User: The target is an HTH cro/C1-type domain-containing protein from Lacticaseibacillus.

Target sequence: MARNPETPQDRENKAIIKQRLNRLLLANHTTQAKLSDDTHIPRSTLTGYFKGTTTPNATNVAKLASFFGVNKGAIDPRYVQTGTTAVDLADDQPAVQYQGQPLSRAELQLVRRVLEKARQ

Starting binder: SIEEDMRIKERIEARTKRAMRRGFAEVGDPEFERLFTRVFAFLADRLERAPVALFRRVMDAFIEELRLGVERKLREQAQ

This is the structural model for those sequences.
Amino acid sequence: MARNPETPQDRENKAIIKQRLNRLLLANHTTQAKLSDDTHIPRSTLTGYFKGTTTPNATNVAKLASFFGVNKGAIDPRYVQTGTTAVDLADDQPAVQYQGQPLSRAELQLVRRVLEKARQ
Amino acid sequence: SIEEDMRIKERIEARTKRAMRRGFAEVGDPEFERLFTRVFAFLADRLERAPVALFRRVMDAFIEELRLGVERKLREQAQ
């Protein structure tokens, strides 16, 4: 029996972190094994993050953010972050980005087709 | 509830990923896989807090675009 039961916010945060990390692995064509090797976070510890059973501490959030080349807020919603700017003020047109990397023309065209189809 | 919505979105996302794996295996083209994977990750991230109904509609539309893309690629490979 837990003495300090997990709040709804705690469960939501763990789920968000889990999903963001799984998307980052997929989008970066990498694995938990590679991530473990490069960040020196034990594989058993990473398993907890990717299953949503544990929340990374500040050190491991920073390591994960550095590995993926993203800000901490892109991984953990508890961090207030403005570093994932989807708009670069130097551009004439705002670039649509995923995790700080612009979408290609083909990717944008696919996004547009999907969203148009979803409107129906 | 928020927790139930997150679980529903997780199931929708898992279903979408399964469709991706099947389509990618049929096509066998790394560029096709990269394209659809990045668009999937972008849409899922942008709709993380969207209503379940909208999330479902977008993921269903994504799956349909994936199916059309697979058909085009298989047709091109057969020519």

Reply: Every structure and binding outcome here is a prediction from a modeled interface, not a measurement.

User: The first trial pairs I2->P with F36->Y. The binder's I2, in helix 1, rests on the target's E12, and its F36, in helix 2, on the target's L110. Which direction does affinity move?

Reply: Nowhere; predicted affinity stays about level. P2 has no lasting contact, while Y36 still meets L110, so the contact with E12 seems dispensable. The starting binder remains the working design.

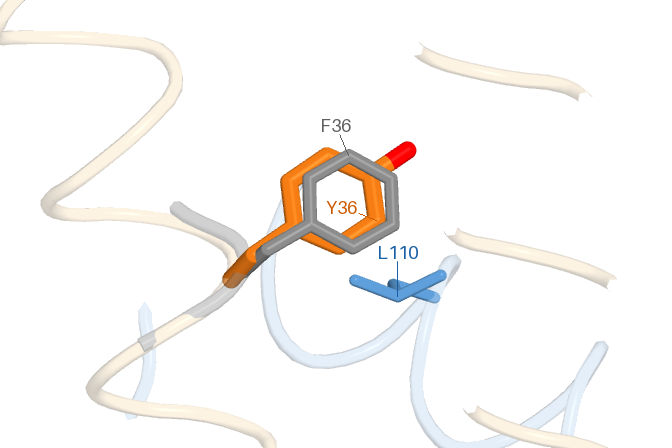
F36->Y beside the target's L110, with the old side chain gray, the new one orange and target residues blue. Dashes in these pictures mark polar contacts in a single prediction; the discussion ignores those that don't recur across predictions.

User: What is the verdict on F36->Y alone, at that same contact with L110?

Reply: Neutral in the prediction, so it is not kept. Tyrosine preserves the aromatic ring that lies against the leucine, and its hydroxyl brings no evident benefit.

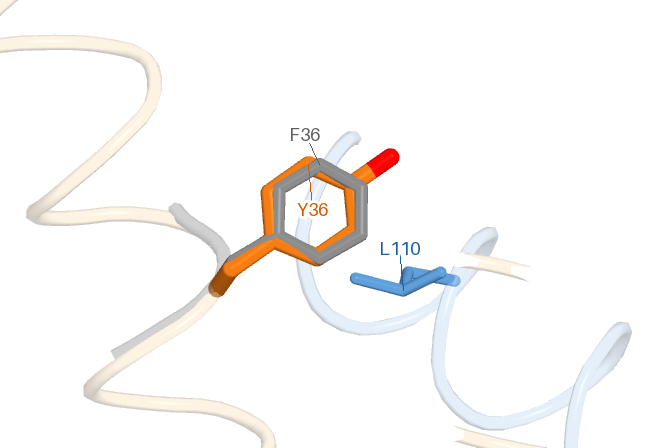
F36->Y with the target's L110.

User: Next come R34->E and A53->R. R34, in helix 2, leans on the target's H29, while A53, in helix 3, has no regular partner on the target. Is binding up, down or flat?

Reply: Flat, as modeled. E34 hydrogen-bonds to H29, and R53 makes no persistent contact. Histidine can accommodate either neighbor, so this may simply trade one modest interaction for another. Neither substitution is kept.

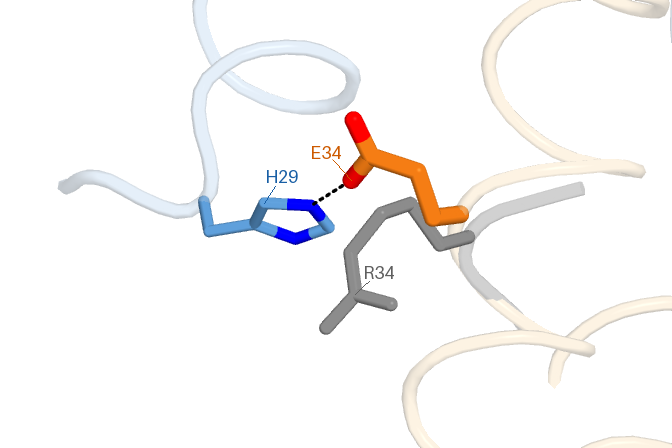
R34->E with the target's H29.

User: E3, in helix 1, forms a salt bridge with the target's R11. Suppose E3->Q were present. Would the binder be poorer?

Reply: No, it is predicted to be about as good as before. Q3 lies against R11 without the charge pairing. A salt bridge near the end of a helix may add little, since water competes for both partners.

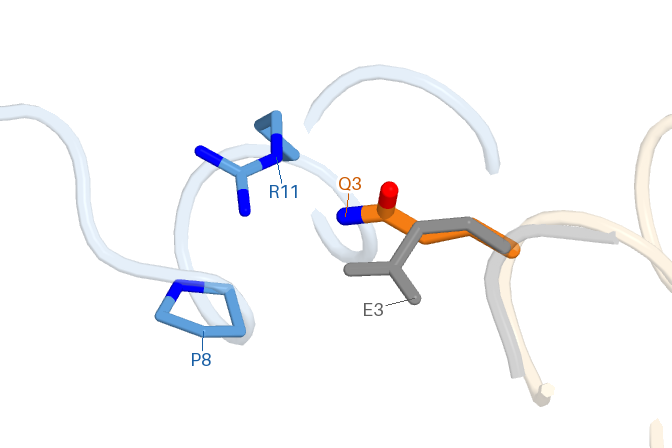
E3->Q with the target's P8 and R11.

User: Back to I2, which touches the target's E12. What is the expected outcome of I2->R?

Reply: Probably unchanged binding. R2 keeps the contact and adds a salt bridge to E12. With proline also tolerated here, this end of the binder seems to matter little. The working design is still the starting one.

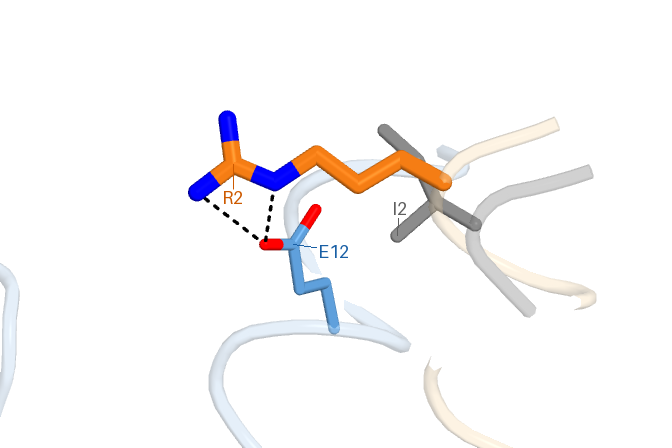
I2->R with the target's E12.

User: Now R38->H with R46->S, both in helix 2. R38 lies against the target's E107, forms a salt bridge with it and hydrogen-bonds to the backbone of P102. R46 hydrogen-bonds to the backbone of the target's Q97. Which way does affinity go?

Reply: The computed affinity hardly moves. H38 touches the target's A27 and E107 and hydrogen-bonds to the latter, while S46 only grazes V87. The histidine may make up for some lost interactions, but neither arginine looks essential. The pair is set aside.

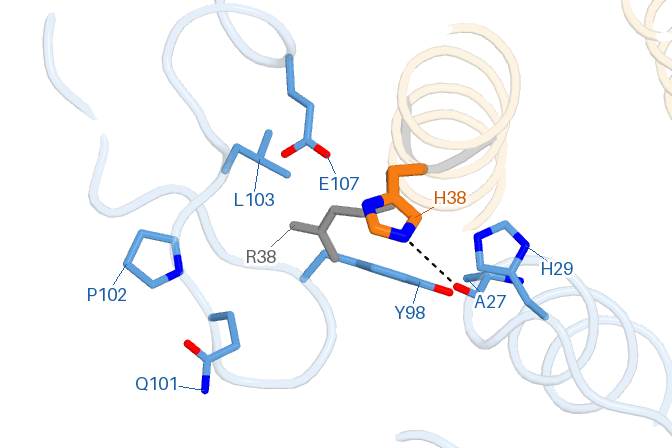
R38->H with target residues including A27, P102 and E107.

User: E65, in helix 3, lies against the target's L110, R113, V114 and K117, with salt bridges to R113 and K117. Verdict on E65->I?

Reply: Predicted to be neutral. I65 still touches R113, V114 and K117, but loses L110 and the salt bridges. Nonpolar contact with the valine and the carbon stems of the basic residues may compensate.

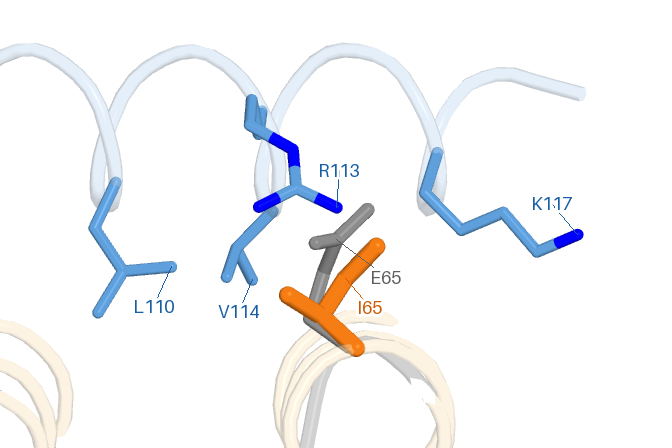
E65->I with the target's L110, R113, V114 and K117.

User: R57, also in helix 3, hydrogen-bonds to the backbone of the target's A118. Up, down or flat for R57->Y?

Reply: The prediction is flat. Y57 only brushes A118, which suggests that the hydrogen bond, near the end of the target chain, contributes little.

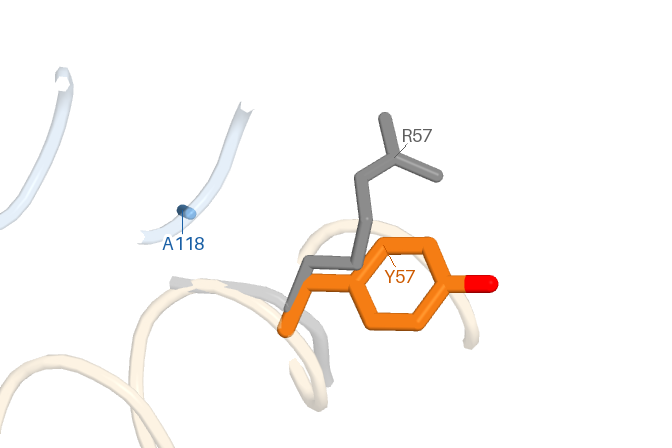
R57->Y with the target's A118.

User: Suppose E65->Q replaced the glutamate that pairs with the target's R113 and K117. Would binding suffer?

Reply: No, it is expected to hold about steady. Q65 touches L110, R113 and V114 and hydrogen-bonds to R113, but loses K117. Taken with the isoleucine result, this suggests that position 65 does not need a negative charge.

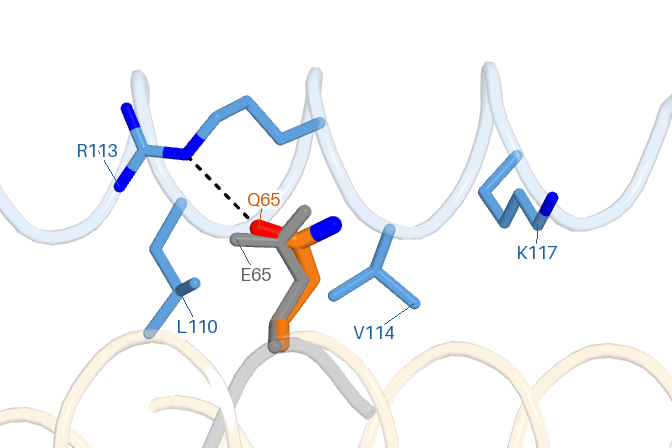
E65->Q with the target's L110, R113, V114 and K117.

User: Its neighbor E64 rests against the target's K117. What is expected of E64->S?

Reply: Probably no change in binding. S64 still touches K117 and hydrogen-bonds to it, so a small polar side chain appears to suffice. No substitution has been carried forward so far.

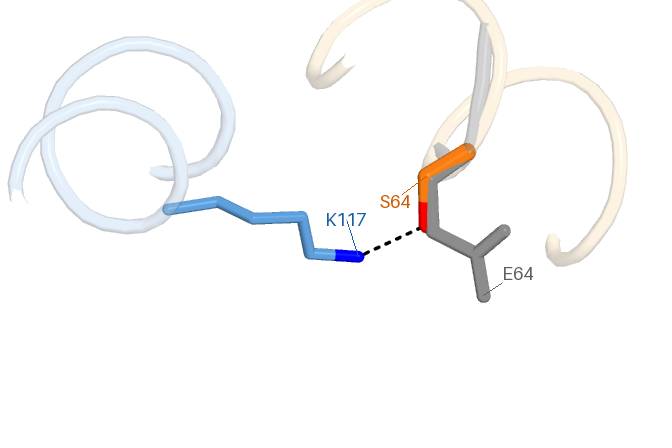
E64->S with the target's K117.

User: This trial makes R38->Q alone, at the arginine that engages the target's E107 and the P102 backbone. Where does affinity move?

Reply: It stays put in the model. Q38 remains against E107 and hydrogen-bonds to the backbone of the target's A27 instead. Like histidine, glutamine finds another polar partner, which may explain why the charge can go.

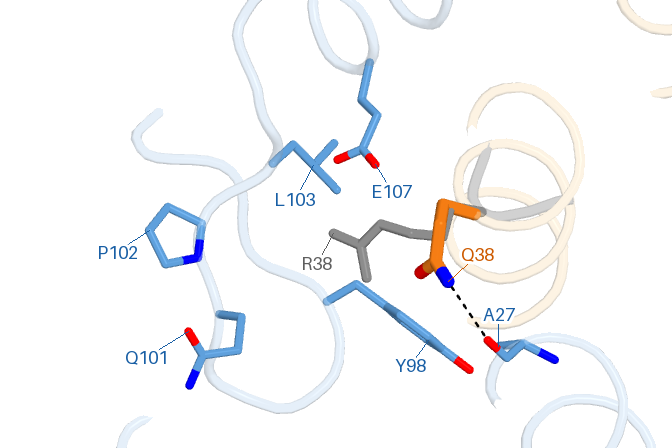
R38->Q with target residues including A27, P102 and E107.

User: And the verdict on F36->W, a larger ring where phenylalanine meets the target's L110?

Reply: Neutral, by prediction, and not kept. W36 still lies on L110. Elsewhere the binder's L43 gains contact with the target's L115, while its E65 loses L110. All the aromatic residues tried here seem to serve about equally.

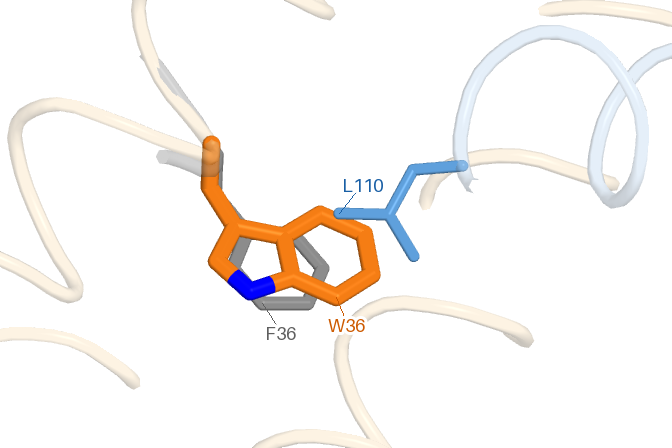
F36->W with the target's L110.

User: Now K17->I together with F36->Y. K17, in helix 1, just skims the target's N22, and F36 sits on L110. Up, down or flat?

Reply: Up: predicted binding improves, and this becomes the working design. I17 settles against the target's L26, and Y36 stays on L110. Since F36->Y alone is neutral, K17->I is the likelier source, though it is not tried by itself. A branched nonpolar side chain suits a leucine, and may extend the hydrophobic patch that the binder's T37 and F40 form around L26.

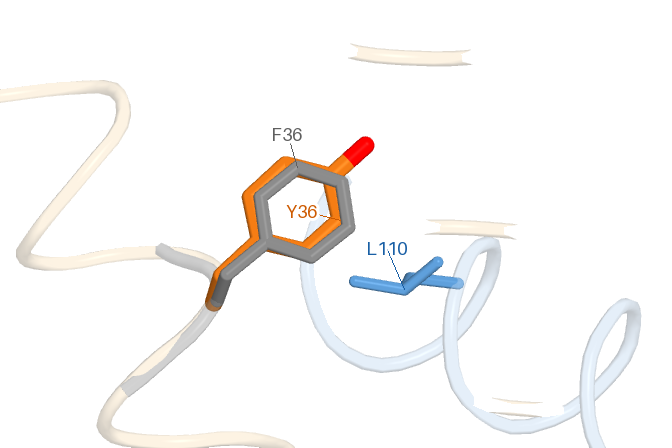
F36->Y with the target's L110.

User: D45, in helix 2, forms a salt bridge with the target's R23 and touches Y98. Suppose D45->T were added to the working design. Would it be a poorer binder?

Reply: No, a far better one in the prediction, and D45->T joins K17->I and F36->Y in the working design. T45 hydrogen-bonds to R23 and no longer touches Y98, while the binder's E48 gains contact with the target's I16.

The contacts alone do not explain so large a gain. One possibility is that aspartate is costly to strip of water here, while the binder's E13 and E48 already offer R23 negative charge. Threonine would keep a polar link at a lower cost.

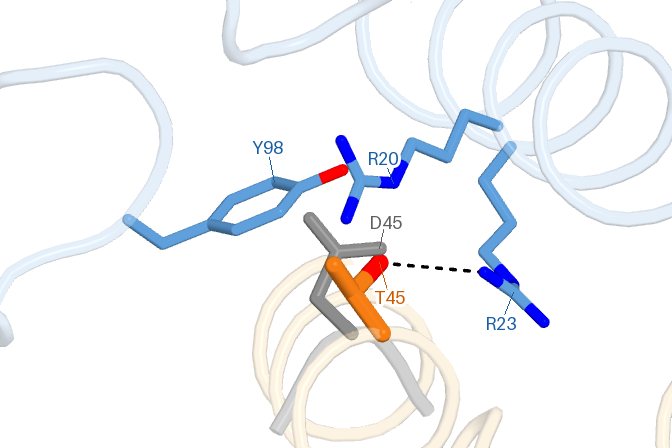
D45->T with the target's R20, R23 and Y98.

User: One helical turn away, A41 sits against the target's Y98. What is the expected outcome of A41->F?

Reply: Much weaker predicted binding, so A41 stays. F41 reaches the target's L26 and A27 as well as Y98, but the binder's T37 loses L26. The ring probably crowds a space sized for a methyl group and disturbs how the helix sits. Touching more of the target need not mean fitting it better.

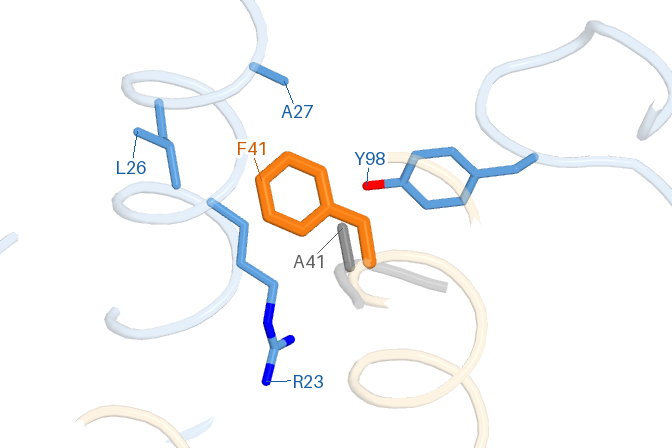
A41->F with the target's R23, L26, A27 and Y98.

User: Next, F40->I with F62->I. F40, in helix 2, lies on the target's L26, and F62, in helix 3, on its V114. Which direction does affinity take?

Reply: Downward, as computed, and both phenylalanines are retained. I40 has no stable contact, while I62 still reaches V114. The binder's M6 gains the target's I16, but R49 loses I16, V58 loses L115, and R38 loses a hydrogen bond to the Q101 backbone. The shorter side chains may leave gaps that shift the helices, though the blame cannot be pinned on either substitution alone.

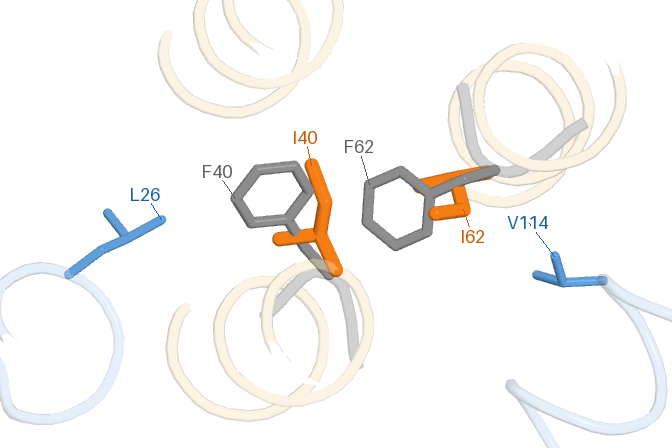
F40->I and F62->I with the target's L26 and V114.

User: R49, in the loop after helix 2, forms a salt bridge with the target's E12 and lies along I16. Verdict on R49->N?

Reply: Predicted to be detrimental, so R49 stays. N49 loses the salt bridge and scarcely reaches I16, and the binder's E48 also loses I16. Arginine probably suits this spot because its long stem covers the isoleucine while its charged tip meets the glutamate. Asparagine is short and uncharged.

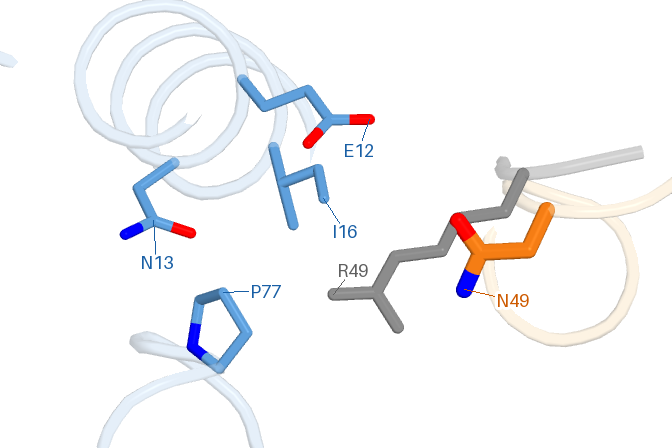
R49->N with the target's E12, N13, I16 and P77.

User: Consider A41->G with E48->M. A41 touches the target's Y98. E48, in the loop, rests on the target's I16 and forms salt bridges with R20 and R23. Up, down or flat?

Reply: Sharply down in the prediction, and neither is kept. G41 makes backbone hydrogen bonds to R23 and Y98. M48 still touches I16 but has no salt bridges, while the binder's I2 loses E12 and its R49 loses I16. Glycine removes the methyl group and tends to loosen a helix, and methionine cannot balance the arginines' charge. Either could matter, and this trial does not separate them.

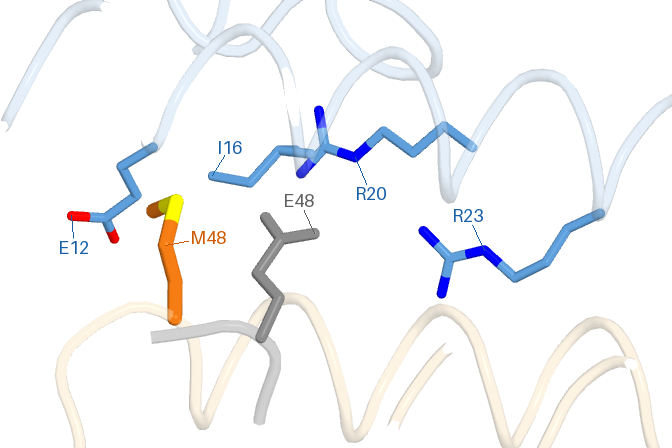
E48->M with the target's E12, I16, R20 and R23.

User: Which design comes out best overall?

Reply: The one carrying K17->I, F36->Y and D45->T. It is predicted to bind far better than the start, with a confidently modeled interface.

Final binder: SIEEDMRIKERIEARTIRAMRRGFAEVGDPEFERLYTRVFAFLATRLERAPVALFRRVMDAFIEELRLGVERKLREQAQ

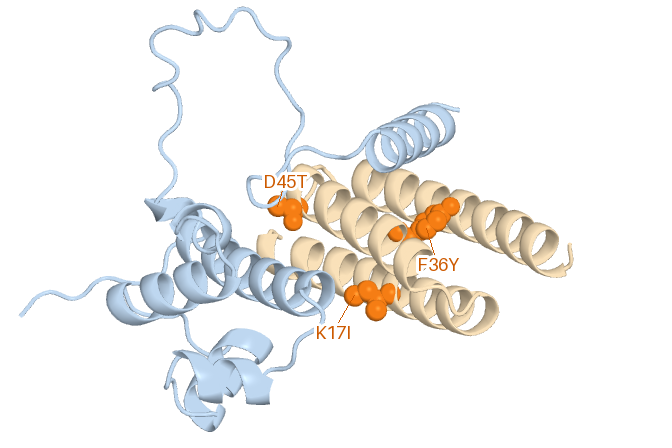
The final complex, with the target pale blue, the binder pale orange and the side chains that differ from the start as orange spheres.

User: What does this target want from a binder?

Reply: The predictions favor a close nonpolar fit along helices 2 and 3. The binder's L35, V39, F42, L43, V58, A61 and F62 cover the target's hydrophobic surface, including L110, V111, V114 and L115, while T37 and F40 meet L26. Most of these are never varied, so their role is inferred from contacts. Position 41, against the target's Y98, is best left as alanine, and any of the aromatic residues tried serves at 36. Isoleucine is favored at 17 alongside Y36, although its contact with L26 is not a steady feature of the final model.

Around the target's R23, the largest predicted gain comes from uncharged, hydrogen-bonding threonine in place of aspartate at 45. In the adjoining loop, the models favor a long, positive R49 across the target's E12 and I16, and support keeping E48 opposite R20 and R23, though E48 is never changed alone. Positions 2, 3, 34, 38, 46, 53, 57, 64 and 65 tolerate the substitutions tried, with no predicted gain.

The predictions argue against a bulky ring at 41, a short neutral residue at 49, shrinking F40 and F62 together, and combining glycine at 41 with methionine at 48.